# A nanobody against ribosomal protein bS6

The chosen site on bS6, a small ribosomal subunit protein from Bacillota, mixes oily and charged chemistry at close range. The target's strands expose Met7, Trp43, Tyr60, Ile89 and Phe91, with Ala49 and Tyr50 on a nearby loop, while Glu5, Asp41, Arg46, Arg47 and the helical Glu76 and Lys80 lie around them. A binder has to cover the nonpolar surface while leaving those charges with partners or water.

Target sequence: MREYETMYILDPELDEESINGLVDKFKALIEERGGEVKEIDRWGKRRLAYPISHRKEGYYVVMNFSATPSAAQEMERVFKITTGVLRHIIFRKDK

Starting nanobody: QVQLQESGGGLVQAGGSLRLSCAAAGRLSDNIFFGWFRQAPGKEREFVGTMKWSTGGTYYADSVKGRFIISRDNAKNTVYLQMNSLKPEDTAVYYCAAMVFSKSSPEVPAYWGQGTQVTVSS

The two are predicted to dock like this:
Amino acid sequence: MREYETMYILDPELDEESINGLVDKFKALIEERGGEVKEIDRWGKRRLAYPISHRKEGYYVVMNFSATPSAAQEMERVFKITTGVLRHIIFRKDK
Amino acid sequence: QVQLQESGGGLVQAGGSLRLSCAAAGRLSDNIFFGWFRQAPGKEREFVGTMKWSTGGTYYADSVKGRFIISRDNAKNTVYLQMNSLKPEDTAVYYCAAMVFSKSSPEVPAYWGQGTQVTVSS
Repeated sequence: MREYETMYILDPELDEESINGLVDKFKALIEERGGEVKEIDRWGKRRLAYPISHRKEGYYVVMNFSATPSAAQEMERVFKITTGVLRHIIFRKDK
Repeated sequence: QVQLQESGGGLVQAGGSLRLSCAAAGRLSDNIFFGWFRQAPGKEREFVGTMKWSTGGTYYADSVKGRFIISRDNAKNTVYLQMNSLKPEDTAVYYCAAMVFSKSSPEVPAYWGQGTQVTVSS
């Protein structure tokens, strides 16, 4: 088990229900694989530092969790293929 | 508030290495993320990698993962990009950015350097 922090940016045009569904999806992905989600902090809409897919804003979510490396890798794979996820970054906190 | 200056660009053959530097002037807070970006002629600016200043944690784009390494020198307020196993498609102007995150702000201010040219010949 290793400690991670992820920040992911969601399409700002998503409604609240869709945002909640995506946040719940990524939480469940970690927990189903034996991980523990320690904190989810929704920063909400922010102006992007640079445009992503022609968007000037994004909905920021920060999640802190513990997981195996394989679970974190699977979450990264799912981030890449999930409609509505504009950008993601994942840091190992214990490195 | 933060001024950035890149250096270390140049011409290198494929398979070679270069190290870029990004010297920061001004006050660095714990909420700063440093980023490396690149822009090839006629293309949009592309994310390369980032470092969270407070922890030194890094994250990389897939296209450079395993080849590029971001590091820092806290005493010099300098972030480095070590580029190994360079390919012609890495040819671009490379930019350093400082992105300031605050929960209380509706914006993520970004401060950009002027850029440094990297050319990888085959």

All structures and binding effects described here are computed, and none has been measured. Numbering runs sequentially along each chain, without an antibody scheme. Each candidate is built on the working design, the best so far, and compared with it. Edited residues are always the binder's, and the residues they touch are the target's.

## CDR2 and the His88–Phe91 strand

Candidate 1 combines Gly57→Glu and Tyr59→Phe in CDR2. Gly57 only grazes the target's Phe91, whereas Tyr59 hydrogen-bonds to Glu76 and His88 and lies against Ile89, Ile90 and Phe91. The modelled interface deteriorates sharply. No reliable binding arrangement emerges, so the effects of adding a long acid and removing a hydroxyl cannot be separated.

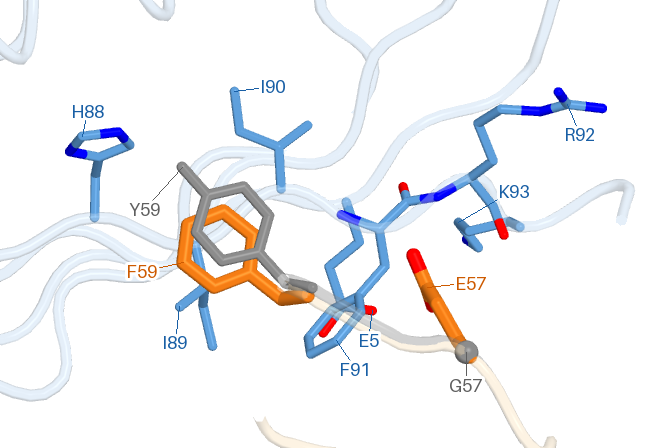
Gly57→Glu and Tyr59→Phe laid onto the earlier pose near target residues His88 to Lys93, with old side chains gray, new ones orange and the target's blue. Each close-up shows one of several predicted models, with close polar atoms joined by dashes; the text follows the consensus of the predictions, so the two can differ.

Candidate 2 pairs Tyr59→Leu, at that same strand contact, with Lys103→Arg in CDR3. Lys103 forms a salt bridge with the target's Asp41 and a backbone hydrogen bond to Arg46. This candidate ranks far lower, and its placement on the target is uncertain. Arginine keeps the charge, so the lost ring is the likelier cause, though neither edit is tested alone.

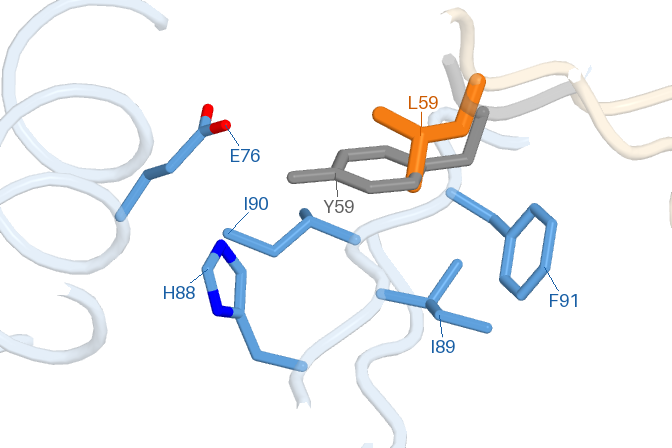
Tyr59→Leu beside the target's Glu76, His88, Ile89, Ile90 and Phe91.

## The nonpolar contacts of CDR3 and CDR2

Candidate 3 makes Pro106→Asn and Val108→Phe in CDR3. Both original residues form backbone hydrogen bonds with the target's Arg47, and Val108 also rests on Arg46 and Tyr60. The pair is predicted to strengthen binding and enters the working design. Phe108 extends the valine's packing to Trp43 and Ala49, the binder's Phe101 now also reaches Ala49, and Asn106 makes only glancing contact. A ring filling more of this surface is a plausible explanation, although releasing the proline may contribute.

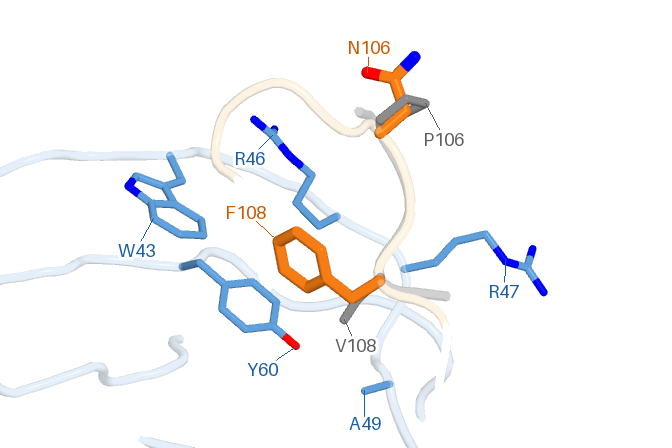
Val108→Phe and Pro106→Asn with the target's Trp43, Arg46, Arg47, Ala49 and Tyr60.

Candidate 4 carries Lys52→Thr, Thr55→Val and Tyr59→Phe. Lys52 pairs with the target's Glu5 and lies on Phe91, Thr55 brushes Phe91 and Lys95, and Tyr59 hydrogen-bonds to Glu76 and His88. It is far inferior by the score and yields no dependable pose. Threonine cannot replace the salt bridge, which may matter, but the cause is unresolved.

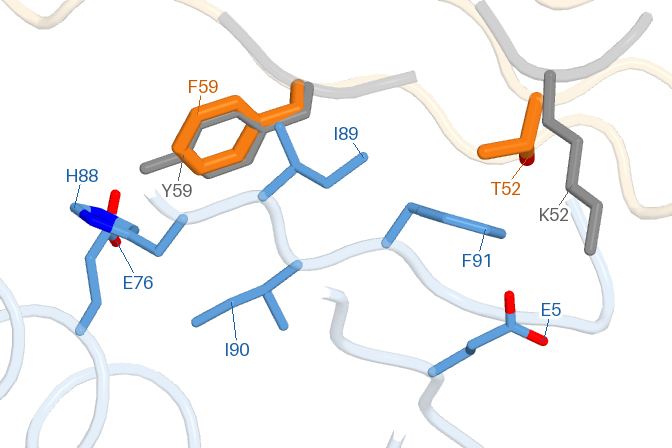
Tyr59→Phe and Lys52→Thr laid onto the earlier pose near the target's Glu5, Glu76 and His88 to Phe91.

Candidate 5 introduces Phe33→Tyr in CDR1, with Thr55→Arg and Tyr59→Ser. Phe33 covers the target's Ile89 and Phe91, Thr55 is peripheral, and Tyr59 spans Glu76 and the strand. It is predicted to bind much more weakly. Ser59 retains only Ile89, Tyr33 retains only Phe91, and Arg55 meets Lys93. The binder's Glu44 gains a hydrogen bond to the target's His54, apparently too little to offset the thinner packing.

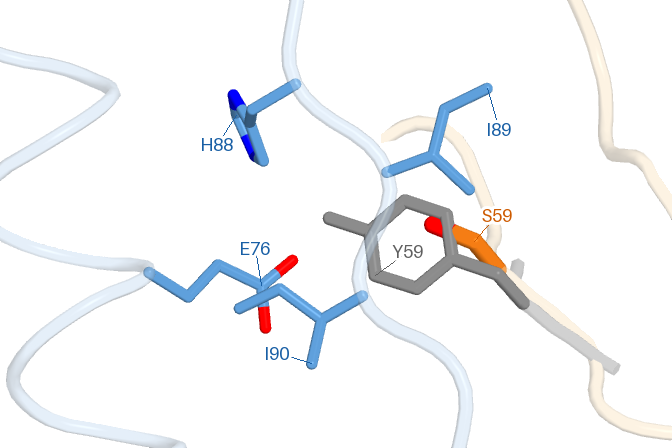
Tyr59→Ser near the target's Glu76, His88, Ile89 and Ile90.

Candidate 6 tests Thr55→Trp, Phe108→Asp and Ala110→Phe. Thr55 has little contact, Phe108 covers the target's Trp43, Arg46, Ala49 and Tyr60, and Ala110 sits against Ala49. The ranking falls a long way. Asp108 forms a salt bridge with Arg46 but gives up the other packing. Trp55 reaches Phe91 to Lys93 and Phe110 reaches Arg47 to Ala49, while the binder's Met99 and Phe101 lose Tyr50 and Ala49 respectively. Rings added at the edges seem unable to replace the central one, and may crowd their neighbours.

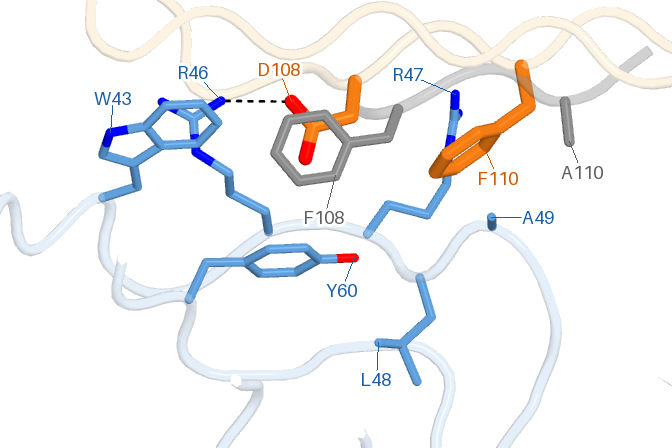
Phe108→Asp and Ala110→Phe with the target's Trp43, Arg46 to Ala49 and Tyr60.

## The loop edges

Candidate 7 has the single edit Ser105→Lys, at a residue whose backbone hydrogen-bonds to the target's Arg46. Predicted binding is essentially unchanged, and the edit is set aside. Lysine keeps that bond, as expected of an interaction made by the main chain.

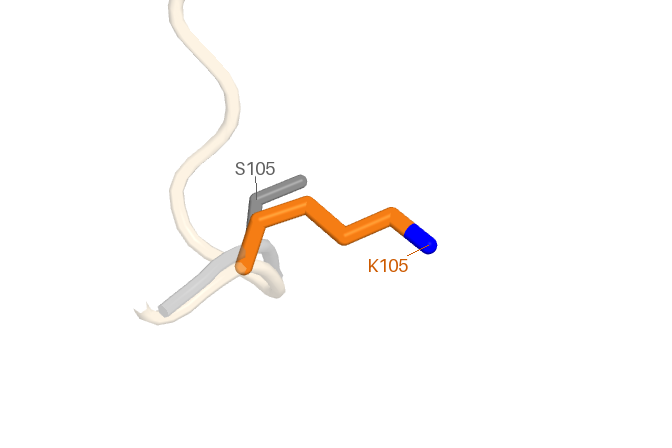
Ser105→Lys, with no target residue close enough to be drawn.

Candidate 8 applies Thr55→Asp and Thr58→Phe to residues that just skim the target, the first at Phe91 and Lys95, the second at Ile90 and Phe91. It ranks level with the working design and is not adopted. Asp55 pairs with Lys93 but approaches the like-charged Glu5. Phe58 gains packing and a backbone hydrogen bond with Arg92, while the binder's Phe33 trades Ile89 for Met7. Gains and costs may cancel.

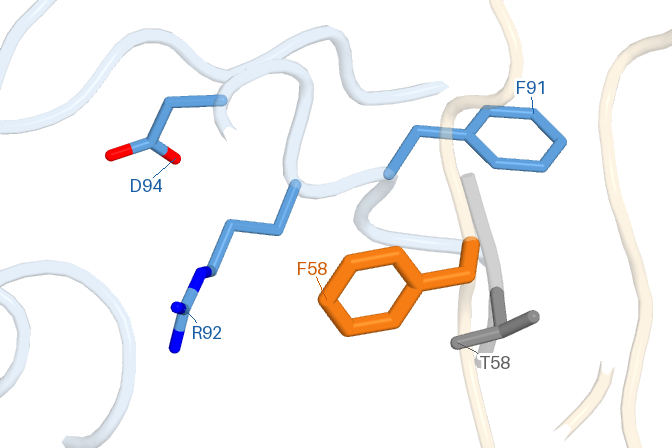
Thr58→Phe beside the target's Phe91, Arg92 and Asp94.

Candidate 9 makes Asn106→Asp, where the asparagine lightly touches the target's Arg46 and Arg47. The modelled interface holds steady, and asparagine stays. Asp106 shows a backbone hydrogen bond with Arg47 but no salt bridge, suggesting that the added charge finds little use.

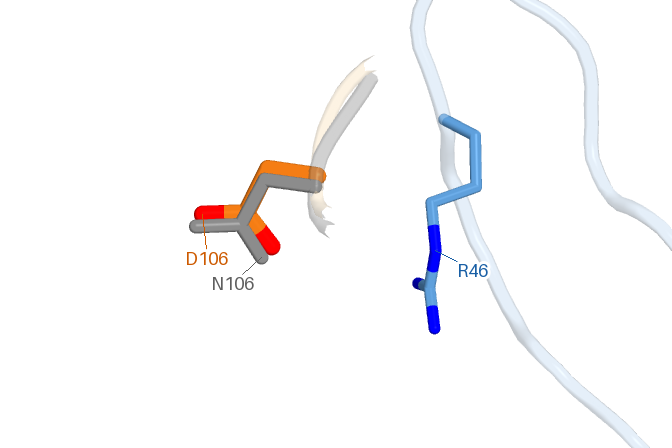
Asn106→Asp near the target's Arg46.

Candidate 10 brings together Lys52→Arg, Thr55→Gly and Ser102→Ile. Lys52 engages the target's Glu5 and Phe91, Thr55 is marginal, and Ser102 grazes Trp43 and Arg46. The score is about the same, so none is kept. Arg52 reproduces the lysine's contacts, Gly55 has no lasting contact, and Ile102 scarcely reaches Trp43. Either long, positive side chain appears to serve at 52.

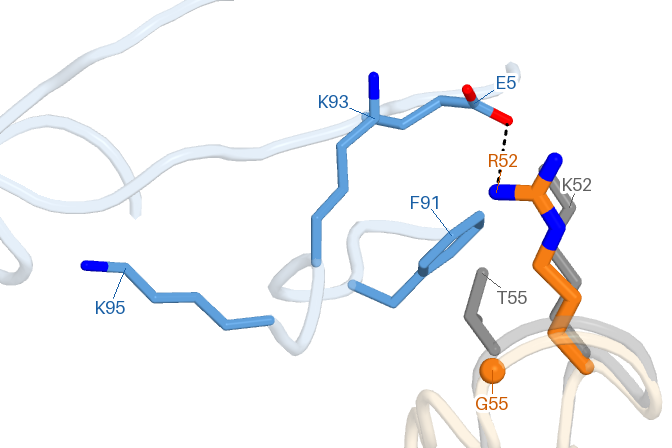
Lys52→Arg and Thr55→Gly with the target's Glu5, Phe91, Lys93 and Lys95.

## CDR3 over Trp43 and Ala49

Candidate 11 combines Ser102→Ile, Phe108→Ile and Ala110→Glu. Ser102 is at the fringe, Phe108 spans the target's Trp43, Arg46, Ala49 and Tyr60, and Ala110 adjoins Ala49. These edits are predicted to weaken binding greatly. Ile102 makes a backbone hydrogen bond to Arg46, but Ile108 keeps only Arg46 and Tyr60, and Glu110 hardly meets Leu48 and Ala49. The binder's Met99, Phe101 and Lys103 also lose packing. Since Ile102 was tolerated in candidate 10, suspicion falls on the lost ring, the replaced alanine, or both.

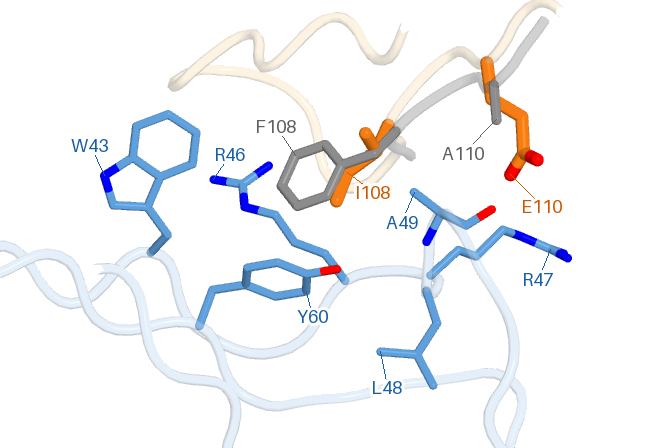
Phe108→Ile and Ala110→Glu against the target's Trp43, Arg46 to Ala49 and Tyr60.

## CDR2 beside Phe91

Candidate 12 changes only Gly57→Asp, where glycine makes faint contact with the target's Phe91, Arg92 and Lys95. It is predicted to bind more tightly and becomes the working design. Asp57 settles against Phe91. It may also suit the basic residues nearby or steady the loop, but no salt bridge appears. Glutamate here in candidate 1 was longer and came with another edit, so that result does not rule out an acid.

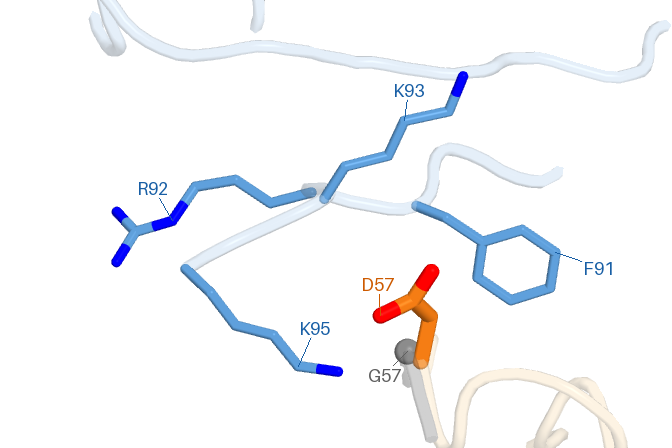
Gly57→Asp beside the target's Phe91, Arg92, Lys93 and Lys95.

Candidate 13 contains Thr58→Ser, Tyr59→Arg and Asn106→Ser. Thr58 skims the target's Ile90 and Phe91, Tyr59 binds across Glu76 and His88 to Phe91, and Asn106 now shares a backbone hydrogen bond with Arg47. It ranks far lower, with no trustworthy pose. Arginine could in principle pair with Glu76, but is probably a poor cover for the nonpolar strand. The serines may also play a part.

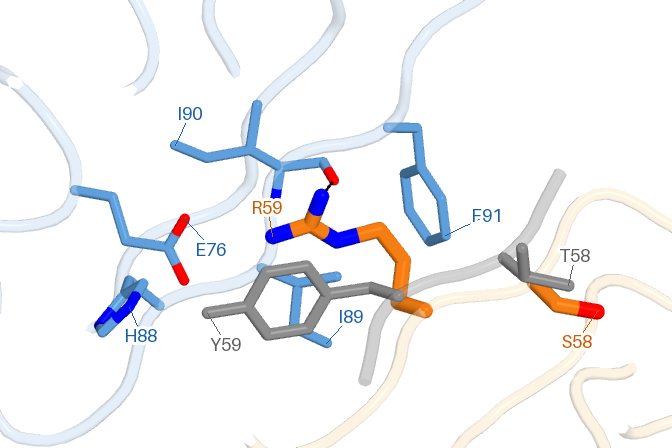
Tyr59→Arg and Thr58→Ser near the target's Glu76 and His88 to Phe91.

Candidate 14 makes Asp57→Leu and Thr58→Pro, replacing a residue that rests on the target's Phe91 and one that barely reaches the strand. The modelled interface deteriorates. Leu57 lies against Arg92 and Lys93 instead, and Pro58 remains marginal. Leucine may suit that basic edge less well than aspartate, or proline may constrain the backbone unfavorably.

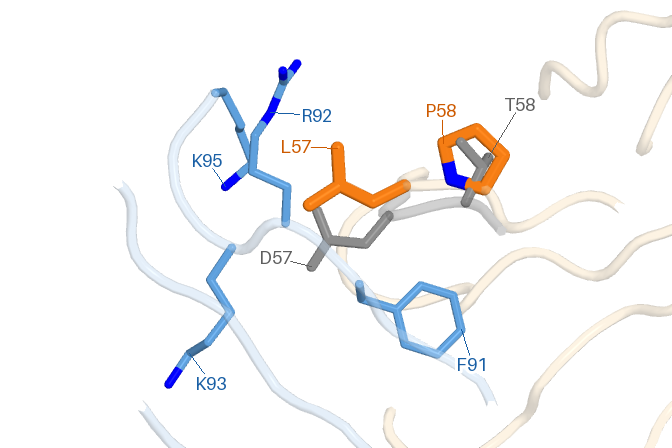
Asp57→Leu and Thr58→Pro with the target's Phe91, Arg92, Lys93 and Lys95.

## CDR3 along Arg47, and position 59

Candidate 15 joins Ser102→Asp, Ser105→Lys and Glu107→Val. Ser102 brushes the target's Trp43 and Arg46, Ser105 hydrogen-bonds to Arg46 through its backbone, and Glu107 lies along Arg47. The result is superior by the score, and all three edits carry forward. Asp102 has no persistent contact, while Lys105 and Val107 preserve the old ones. Elsewhere, the binder's Phe108 gains a backbone hydrogen bond with Arg47, Phe33 and Thr50 gain packing on Met7 and Ile89 respectively, and Lys103 loses packing on Asp41. The benefit may be indirect, through loop shape.

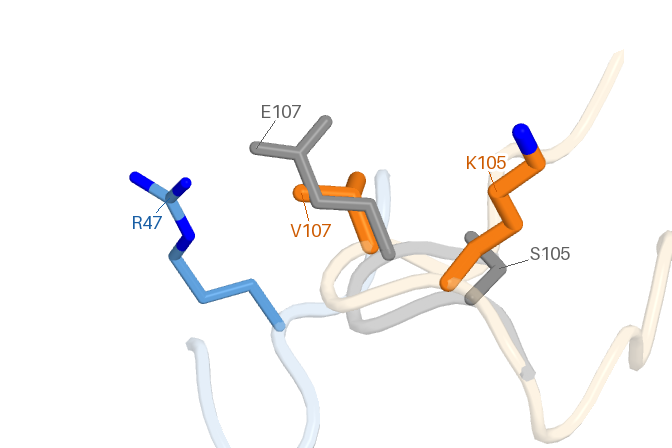
Glu107→Val and Ser105→Lys near the target's Arg47.

Candidate 16 tries Gly56→Val, Tyr59→Arg and Asn106→Gln. Gly56 has no regular contact, Tyr59 engages the target's Glu76 and His88 to Phe91, and Asn106 has its backbone bond with Arg47. Predicted binding is much weaker, and no convincing complex forms. Arg59 is shared with candidate 13 and is the leading suspect, although valine could also strain a turn built around glycine.

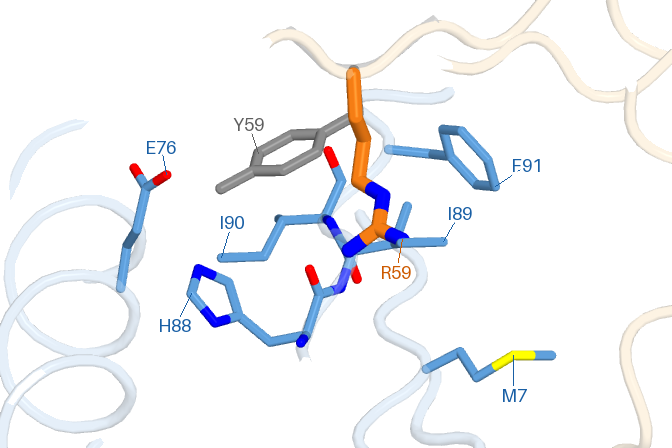
Tyr59→Arg laid onto the earlier pose among the target's Met7, Glu76 and His88 to Phe91.

Candidate 17 uses Tyr59→Ser and Asn106→Leu, again altering the ring on the target's strand and the backbone partner of Arg47. It is far inferior by the score, and its position cannot be assigned with confidence. Serine offers a hydroxyl without the ring's reach or surface, a likely handicap, though the leucine is not tested separately.

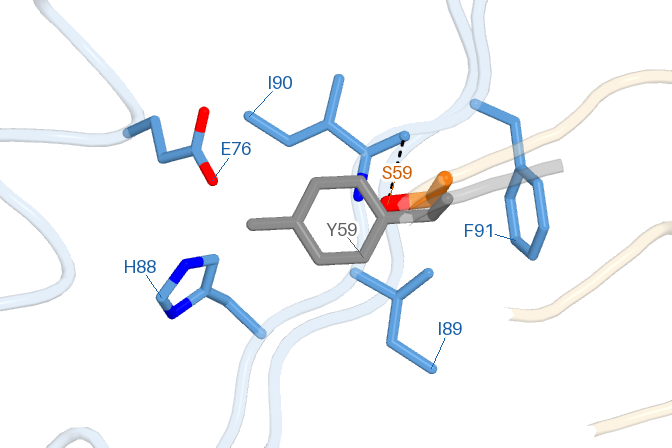
Tyr59→Ser beside the target's Glu76 and His88 to Phe91.

Candidate 18 is the reversal Val107→Glu, where valine leans on the target's Arg47. The ranking hardly moves, and valine stays. Glu107 keeps the packing and adds a salt bridge with Arg47, whose value may be offset by the cost of displacing water. Valine alone is therefore unlikely to explain candidate 15.

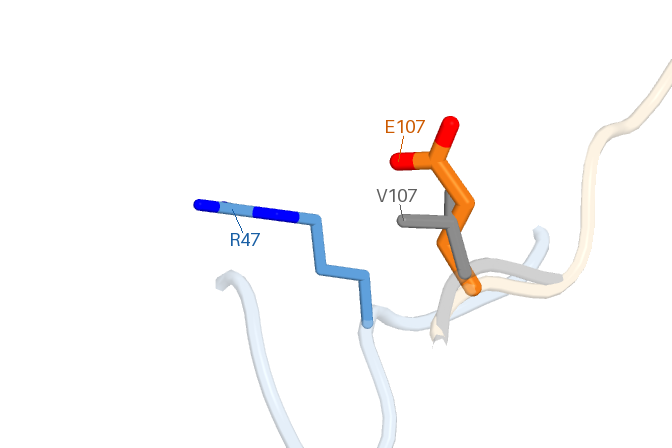
Val107→Glu next to the target's Arg47.

Candidate 19 combines Tyr59→Phe, Val100→Asp and Val107→Ala. Tyr59 hydrogen-bonds to the target's Glu76 and His88 while covering the strand, Val100 has no stable contact, and Val107 touches Arg47. The modelled interface improves, and the edits are retained. Phe59 loses the hydrogen bonds but keeps all the packing, Ala107 still meets Arg47, and Asp100 stays out of contact. The binder's Phe108 loses a backbone hydrogen bond with Ala49. These contacts do not explain the gain, but they show that the hydroxyl is dispensable here. Candidates 1 and 4 may have suffered from their other edits or their earlier background.

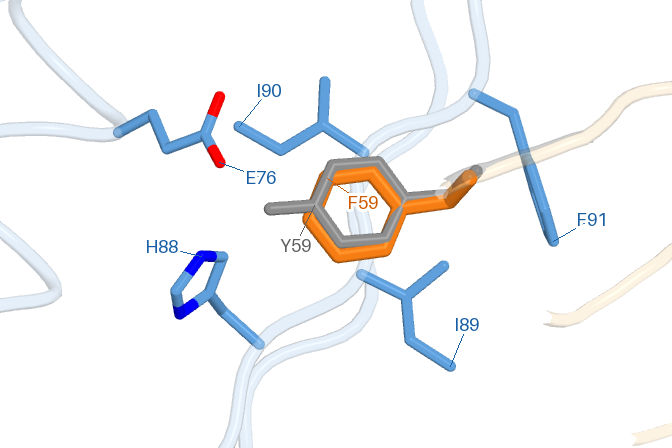
Tyr59→Phe against the target's Glu76, His88, Ile89, Ile90 and Phe91.

## What this target wants

Candidate 19 is the best design overall, ranking far above the start with a confidently predicted interface. It carries Gly57→Asp, Tyr59→Phe, Val100→Asp, Ser102→Asp, Ser105→Lys, Pro106→Asn, Glu107→Ala and Val108→Phe.

Final nanobody: QVQLQESGGGLVQAGGSLRLSCAAAGRLSDNIFFGWFRQAPGKEREFVGTMKWSTGDTFYADSVKGRFIISRDNAKNTVYLQMNSLKPEDTAVYYCAAMDFDKSKNAFPAYWGQGTQVTVSS

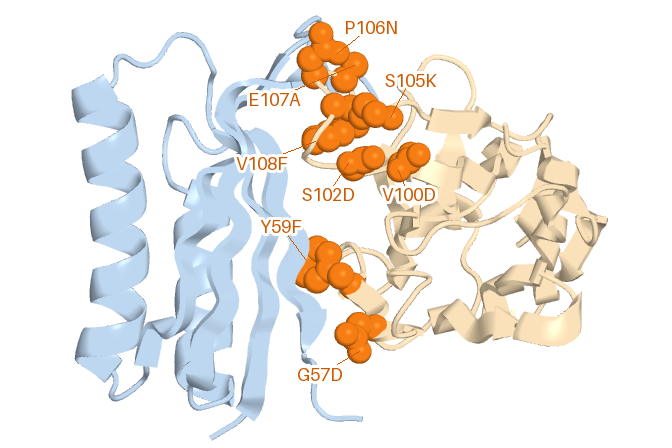
The final complex, with the target pale blue, the binder pale orange and side chains that differ from the start as orange spheres.

The predictions favor aromatic cover on both nonpolar patches. Binder position 59 suits tyrosine or phenylalanine over the target's Glu76 and His88 to Phe91, with Phe33 and Thr50 packing alongside. Position 108 suits phenylalanine over the target's Trp43, Arg46, Ala49 and Tyr60, supported by the binder's Phe101, Met99 and small Ala110. The binder's Phe37, never edited, covers the target's Tyr50.

Around these patches, the favored designs have aspartate at 57, the one gain isolated to a single edit, and lysine or arginine at 52 facing the target's Glu5. They preserve salt bridges from the binder's Lys103, Asp62 and Lys65 to the target's Asp41, Lys80 and Glu76 respectively, and CDR3 backbone bonds to Arg46 and Arg47. Positions 55, 102 and 105 to 107 accept some variety.

The predictions argue against nonaromatic replacements at 59 or 108, large or charged residues at 110, and proline at 58 with leucine at 57, although all were tested only in combinations. They also give little reward for extra salt bridges at the edges, and disfavor the candidate that trades a central ring for one.